# A nanobody against a Ner winged helix-turn-helix protein

The target is a Ner winged helix-turn-helix DNA-binding domain-containing protein from Alphaproteobacteria.

Target sequence: MHMGMNSQKTLPTEPHERAVWVLGQLRLRGESYASISRKAGKSRFAARQAMYQPSAELERALADALEMPVHQLFPERFDGKGRRIHQERGAAA

Starting nanobody, numbered sequentially along the chain: QVQLVESGGGLVQAGGSLRLSCAASGFIFSLASFAWYRQAPGKEREWVAAIFSDGDTTKYADSVKGRFTISRDNAKNTVYLQMNSLKPEDTAVYYCYVLLGNDYWGQGTQVTVSA

Backbone model:
Amino acid sequence: MHMGMNSQKTLPTEPHERAVWVLGQLRLRGESYASISRKAGKSRFAARQAMYQPSAELERALADALEMPVHQLFPERFDGKGRRIHQERGAAA
Amino acid sequence: QVQLVESGGGLVQAGGSLRLSCAASGFIFSLASFAWYRQAPGKEREWVAAIFSDGDTTKYADSVKGRFTISRDNAKNTVYLQMNSLKPEDTAVYYCYVLLGNDYWGQGTQVTVSA
């Protein structure tokens, strides 16, 4: 929906739209998904994959790069007290 | 359609100054954030500076802090990069970048700094 892109003052709720938004925010800061992955010592796709599959380490690295709390970047992955509700890799609800 | 057109590049002696311009069209300029990148021959594209849509927040690569200033003029839909105290290592093609849901890049303007 084009209107969702026009209200980018808040995070997009759709995962792909969020992933595109995050990449742009990274590039404004001289980063990319590949550079974040490299700094974390992971494969070049790890940070982008973390936009779709829970990964505590990469989620924190992405949030830190954007200078925002991790629970604000991935609200569906935290409870109402800000505690992570999914484990990295193979997590179950 | 989104257009970014860089200008103001050229040949300059070390210690000199240049001002680059990025004229933007096809979107609401005042709502966008911009960056400058540069690419020297044989090197990867390197981030130089950014200016965010609030107009007050700017960020710079360490290699250019204190020498380069990014600015914007919303009335002219133009982003500027004032480059002072230029060094031969600043020689590169400079690209304007904007985020609008997708990445958009200009075609670049050449800056050459001679000793």

None of these binders has been made or tested, so every structure and binding effect here is computed.

## CDR1 beside the target's Leu28

Q: The binder's Ser33 packs against the target's Leu28. Could Ser33Asp boost predicted affinity over the parent sequence, meaning the best design so far?

A: No, predicted binding falls sharply. The mutant has no reliable docking position. A carboxylate is costly to strip of water, and a leucine probably offers it nothing in return.

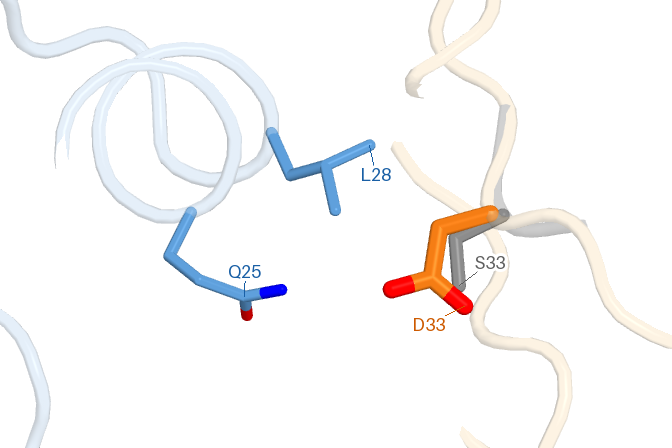
Ser33Asp laid onto the parent's pose near target Gln25 and Leu28, with the old side chain gray, the new one orange and target residues blue. In every panel, a dashed line is a polar contact in that particular model; the text follows the consensus of the predictions, so the two can differ.

Q: The binder's Phe34 only grazes target Leu28. Does Phe34Met push the computed affinity up or down?

A: Down, and the complex becomes uncertain. So faint a contact hardly explains the loss. This position usually faces a nanobody's core, so the ring may support CDR1 from within.

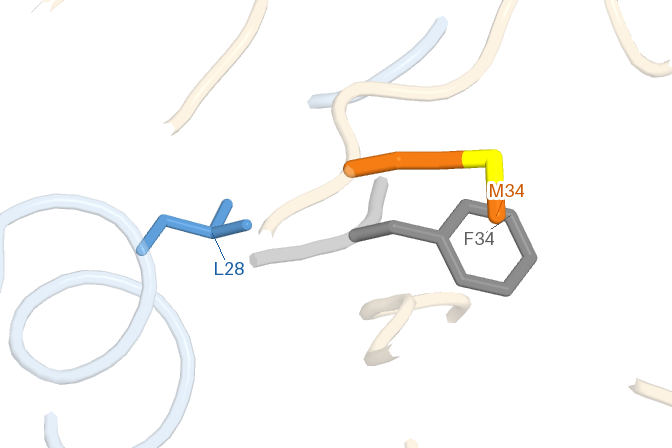
Phe34Met with target Leu28.

## The charged contacts

Q: In CDR3, the binder's Asp103 packs against target Arg27 and forms a salt bridge with it. Is Asp103Glu predicted to make a weaker binder?

A: No, a stronger one, and this mutant becomes the parent sequence. Glu103 keeps both interactions while the binder shifts on the target. Its extra methylene may let the charges pair from a more comfortable position.

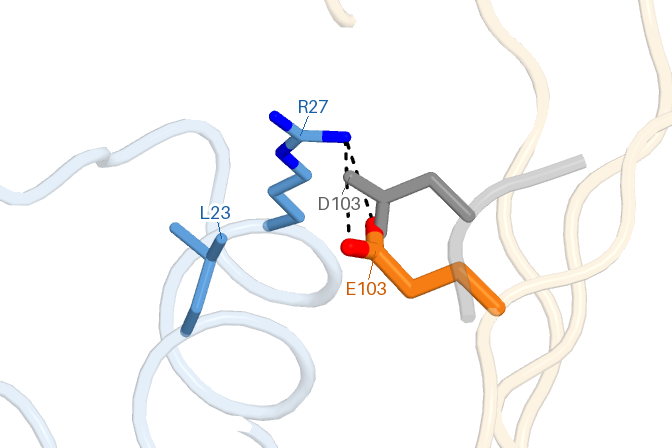
Asp103Glu with target Leu23 and Arg27.

Q: The binder's Lys59 forms a salt bridge with target Glu67, and its Tyr97 lies against target Arg27 and Leu28. Should Lys59Trp with Tyr97Phe be considered a downgrade from the parent sequence?

A: Yes, a large predicted downgrade, with no convincing bound arrangement. Tryptophan cannot supply the positive charge that Glu67 pairs with, and phenylalanine lacks tyrosine's hydroxyl. Either mutation, or both, could be responsible.

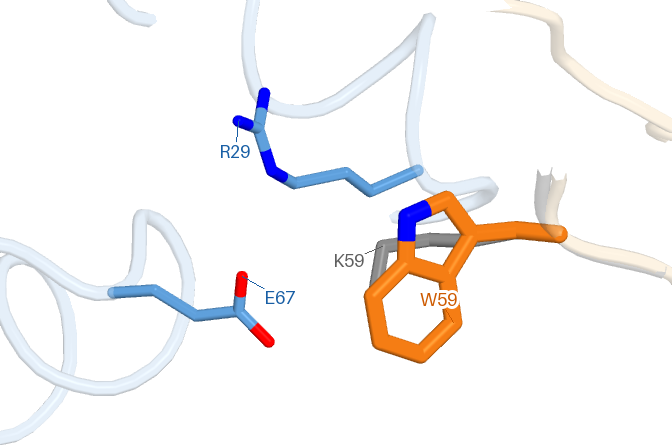
Lys59Trp laid onto the parent's pose, with target Arg29 and Glu67.

## The surface around target Leu28

Q: Consider the binder's Ser33 again, resting on target Leu28. Would the Ser33Thr mutant be expected to bind more weakly than the parent sequence, or more strongly?

A: Much more weakly, by prediction, and its placement is unresolved. Threonine keeps the hydroxyl and adds only a methyl group, so charge cannot be the whole story here. The failure of both aspartate and threonine suggests little room for anything larger than serine.

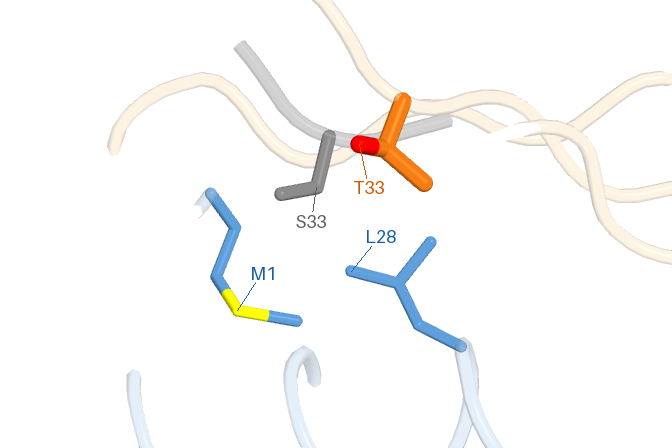
Ser33Thr with target Met1 and Leu28.

Q: The binder's Ala50, in CDR2, just brushes target Leu28. Could Ala50Phe boost the modelled affinity?

A: No, it is predicted to reduce binding greatly, and no dependable pose emerges. A light contact need not mean there is space to fill. The ring may occupy the room that Leu28 itself needs.

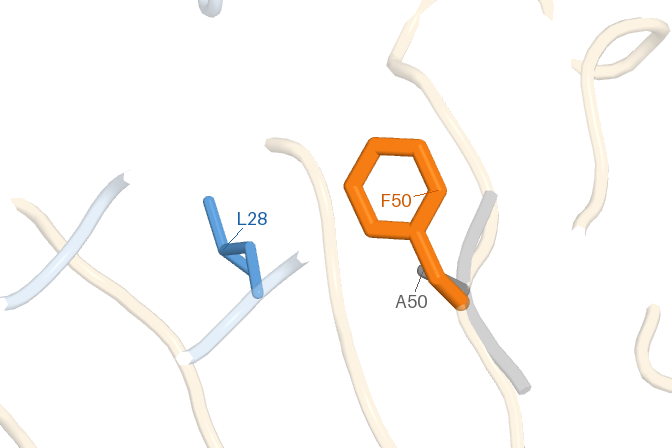
Ala50Phe with target Leu28.

Q: The binder's Phe34 skims target Leu28, while its Tyr97 packs on Arg27 and Leu28. Which way do Phe34Met and Tyr97Trp together move the predicted affinity?

A: Down. The binder shifts, Trp97 reaches target Gly24 as well as Arg27 and Leu28, and binder Ala50 now packs on Leu28, which Met34 still only skims. Extra contacts evidently do not guarantee a better design. Phe34Met was already unfavorable alone, so we cannot pin the loss on tryptophan.

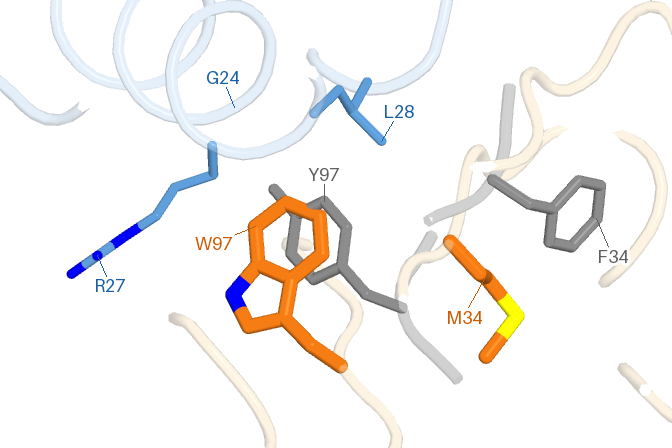
Tyr97Trp and Phe34Met with target Gly24, Arg27 and Leu28.

Q: Now take the binder's Phe34 alone, with its marginal contact to target Leu28. Does Phe34Pro weaken predicted binding?

A: Yes, greatly, and the mutant finds no clear seat on the target. Proline removes the ring and a backbone hydrogen-bond donor, and it suits a beta strand poorly. As with methionine, the damage may lie in the binder's own structure.

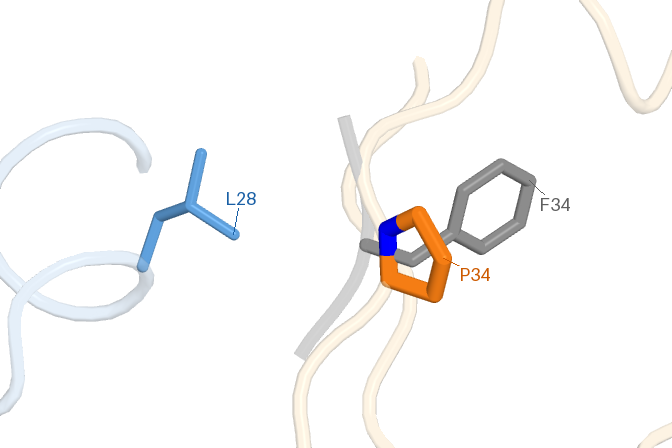
Phe34Pro with target Leu28.

## The loops at the margin

Q: The binder's Leu100, in CDR3, makes only glancing contact with target Gly4. Is Leu100Ala a predicted downgrade?

A: No, an upgrade, and the parent sequence now carries Ala100 alongside Glu103. Alanine makes no lasting target contact, and binder Arg45 comes close to target Arg27, a pairing of like charges. These contacts do not explain the gain. Perhaps shedding a bulky hydrophobic group with little to pack against helps the loop settle.

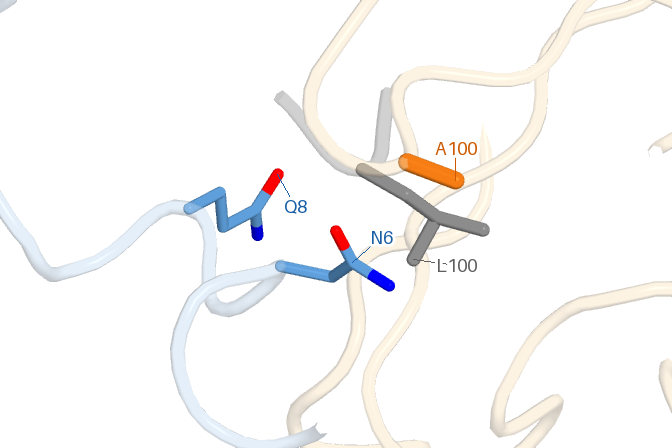
Leu100Ala with target Asn6 and Gln8.

Q: The binder's Ala100 has no consistent partner on the target. Would the Ala100Ile mutant be modelled as weaker or stronger?

A: Weaker, so alanine stays. Isoleucine finds no partner either, and the design is worse even though binder Arg45 no longer sits near target Arg27. Alanine's advantage over both leucine and isoleucine suggests that bulk is unhelpful here.

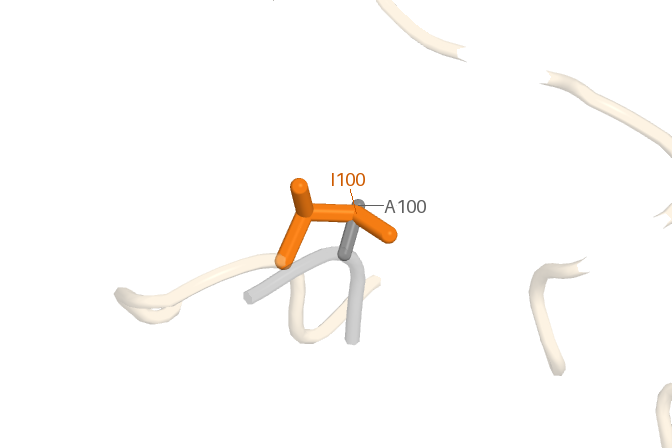
Ala100Ile, with the parent binder laid onto the mutant's pose and no target residue near enough to draw.

Q: The binder's Ile28, in CDR1, has no steady hold on the target. Could Ile28Met boost predicted binding?

A: No, predicted binding stays about level, and the parent sequence is retained. Methionine makes no steady contact either, so exchanging hydrophobic side chains here probably matters little.

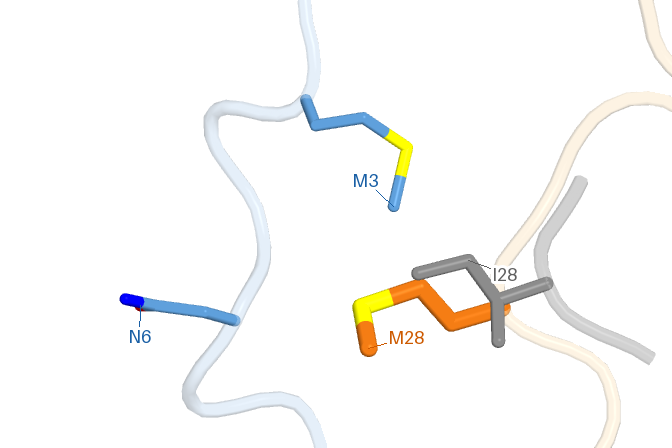
Binder Ile28Met with target Met3 and Asn6.

## CDR3 over target Arg27 and Leu28

Q: The binder's Tyr97 covers target Arg27 and Leu28, whereas its Gly101 has no regular target contact. Do Tyr97Asn and Gly101Tyr together push the computed affinity up or down?

A: Far down, with no trustworthy complex. Asparagine lacks the broad face that a ring lays against arginine and leucine. Replacing glycine could also restrict the CDR3 turn, and this mutant cannot separate the two effects.

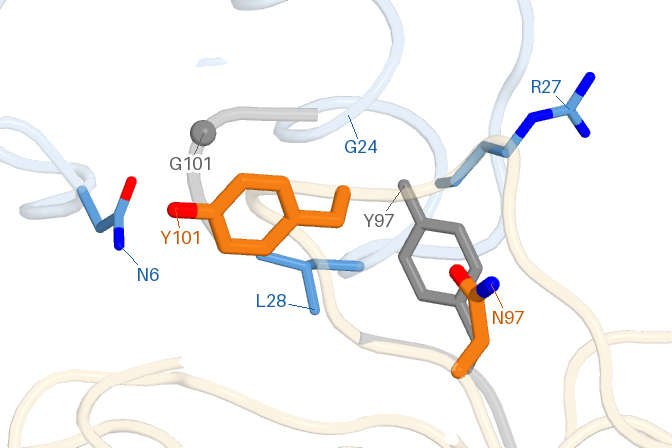
Tyr97Asn and Gly101Tyr laid onto the parent's pose, with target Asn6, Gly24, Arg27 and Leu28.

Q: The binder's Ser53, in CDR2, does not steadily touch the target, unlike Tyr97 on target Arg27 and Leu28. Is Ser53Thr with Tyr97Ser expected to make a weaker binder?

A: Yes, much weaker in the prediction, and its docking is uncertain. Serine at 97 would probably leave a gap over the target helix. That makes it the likelier cause, although Ser53Thr is not tried alone.

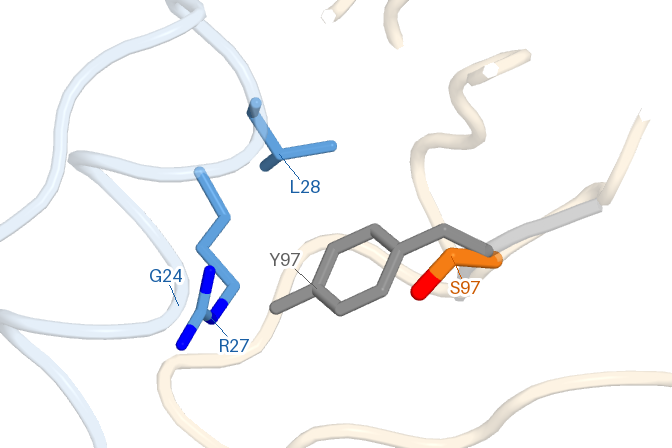
Tyr97Ser laid onto the parent's pose, with target Gly24, Arg27 and Leu28.

Q: Suppose Tyr97Ser, at that same contact with target Arg27 and Leu28, is paired with Ala100Thr, where the binder has no stable contact. Should we count this mutant as a downgrade?

A: Yes, a severe predicted downgrade, again without a credible pose. Two mutants sharing Tyr97Ser now fare similarly, which strengthens the suspicion that the ring matters. Threonine at 100 may add a cost of its own.

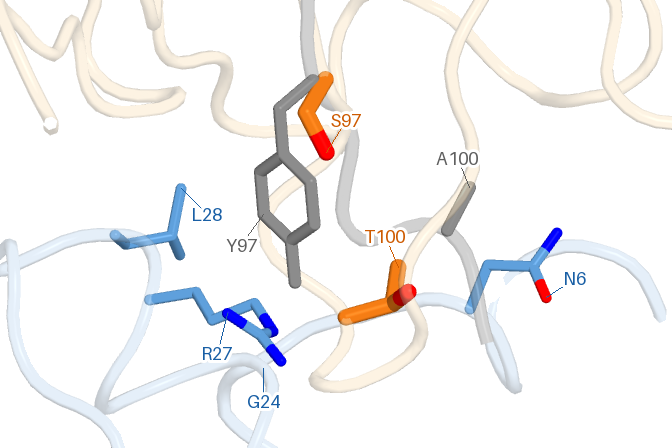
Tyr97Ser and Ala100Thr laid onto the parent's pose, with target Asn6, Gly24, Arg27 and Leu28.

Q: The binder's Phe34 lightly touches target Leu28, and its Tyr97 rests on Arg27 and Leu28. Would Phe34Tyr with Tyr97Arg give weaker or stronger modelled binding?

A: Far weaker, and the mutant cannot be placed with confidence. Arginine at 97 would put a positive charge beside target Arg27, while tyrosine at 34 might bury a hydroxyl in the binder's core. Either could contribute.

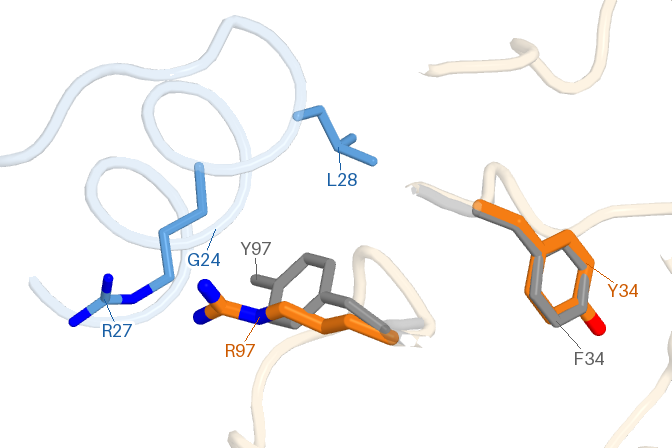
Tyr97Arg and Phe34Tyr laid onto the parent's pose, with target Gly24, Arg27 and Leu28.

## CDR1 and CDR3 along the target helix

Q: The binder's Ser33 still packs on target Leu28. With Ala100 and Glu103 in the parent sequence, could Ser33Asp boost predicted affinity?

A: No, predicted binding drops steeply again, and no settled pose appears. The CDR3 mutations apparently do nothing to accommodate a larger, charged group beside Leu28.

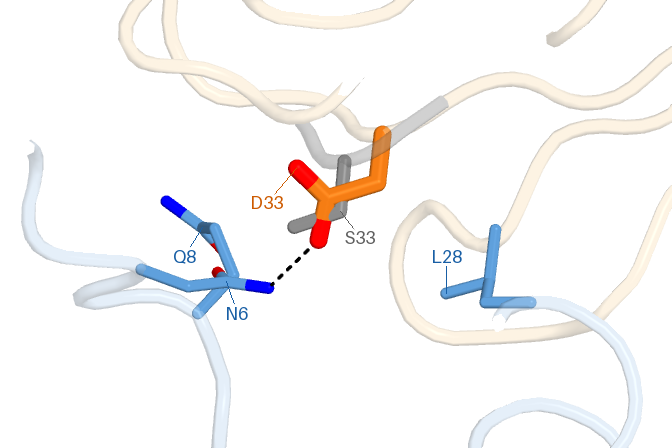
Ser33Asp with target Asn6, Gln8 and Leu28.

Q: The binder's Ile28 lacks a steady target contact, and its Leu99 packs against target Gly24 and Gln25. Do Ile28Thr and Leu99Tyr move the computed affinity up or down?

A: Up, and both mutations are kept. Tyr99 packs on target Val20, Trp21 and Gly24, giving up Gln25, and binder Arg45 no longer lies close to target Arg27. Thr28 makes no steady contact. Glycine leaves a flat spot on the helix, where a ring can plausibly lie and reach the hydrophobic residues one turn away. That points to Tyr99, but the two mutations are not tested separately.

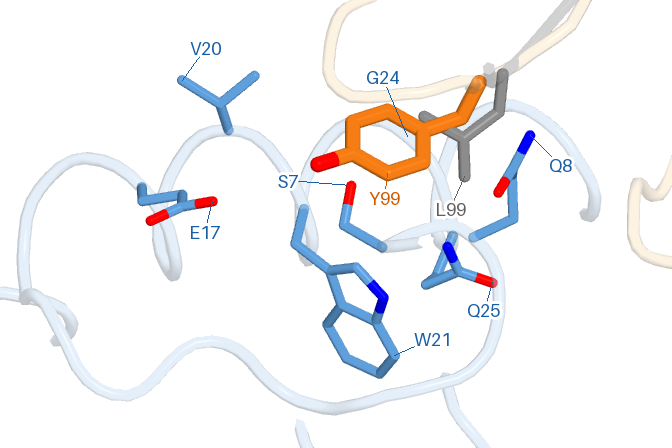
Leu99Tyr with target Ser7, Gln8, Glu17, Val20, Trp21, Gly24 and Gln25.

## What this target wants

The best design overall carries Ile28Thr, Leu99Tyr, Leu100Ala and Asp103Glu. It is predicted to bind far better than the starting nanobody, with moderate confidence in the modelled interface.

Final sequence: QVQLVESGGGLVQAGGSLRLSCAASGFTFSLASFAWYRQAPGKEREWVAAIFSDGDTTKYADSVKGRFTISRDNAKNTVYLQMNSLKPEDTAVYYCYVYAGNEYWGQGTQVTVSA

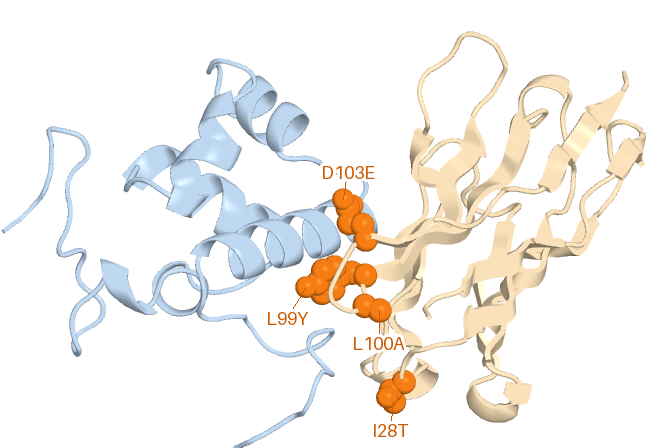
The whole final complex, with the target pale blue, the binder pale orange and side chains that differ from the start as orange spheres.

The predictions favor a close fit around target Leu28, built from the binder's small Ser33 and Ala35 and its aromatic Trp47, Phe52 and Tyr97. Binder Tyr37 and Trp47 also hydrogen-bond to the backbone of target Arg27 and Leu28, respectively, although neither is tested by mutation.

Two salt bridges flank this patch. Binder position 103 does better with glutamate than aspartate opposite target Arg27, and in the final design it also packs on Leu23. Binder Lys59 pairs with target Glu67 and seems worth keeping, despite lying near target Arg29. Along the helix, the favored design lays a tyrosine at 99 over target Val20, Trp21 and Gly24, with a small alanine next to it at 100.

The predictions argue against enlarging the binder's Ser33 or Ala50, replacing its Phe34, or putting a bulky aliphatic side chain at 100. They also favor keeping Tyr97, especially over small polar or positive residues, with the caution that every replacement there comes with a second mutation.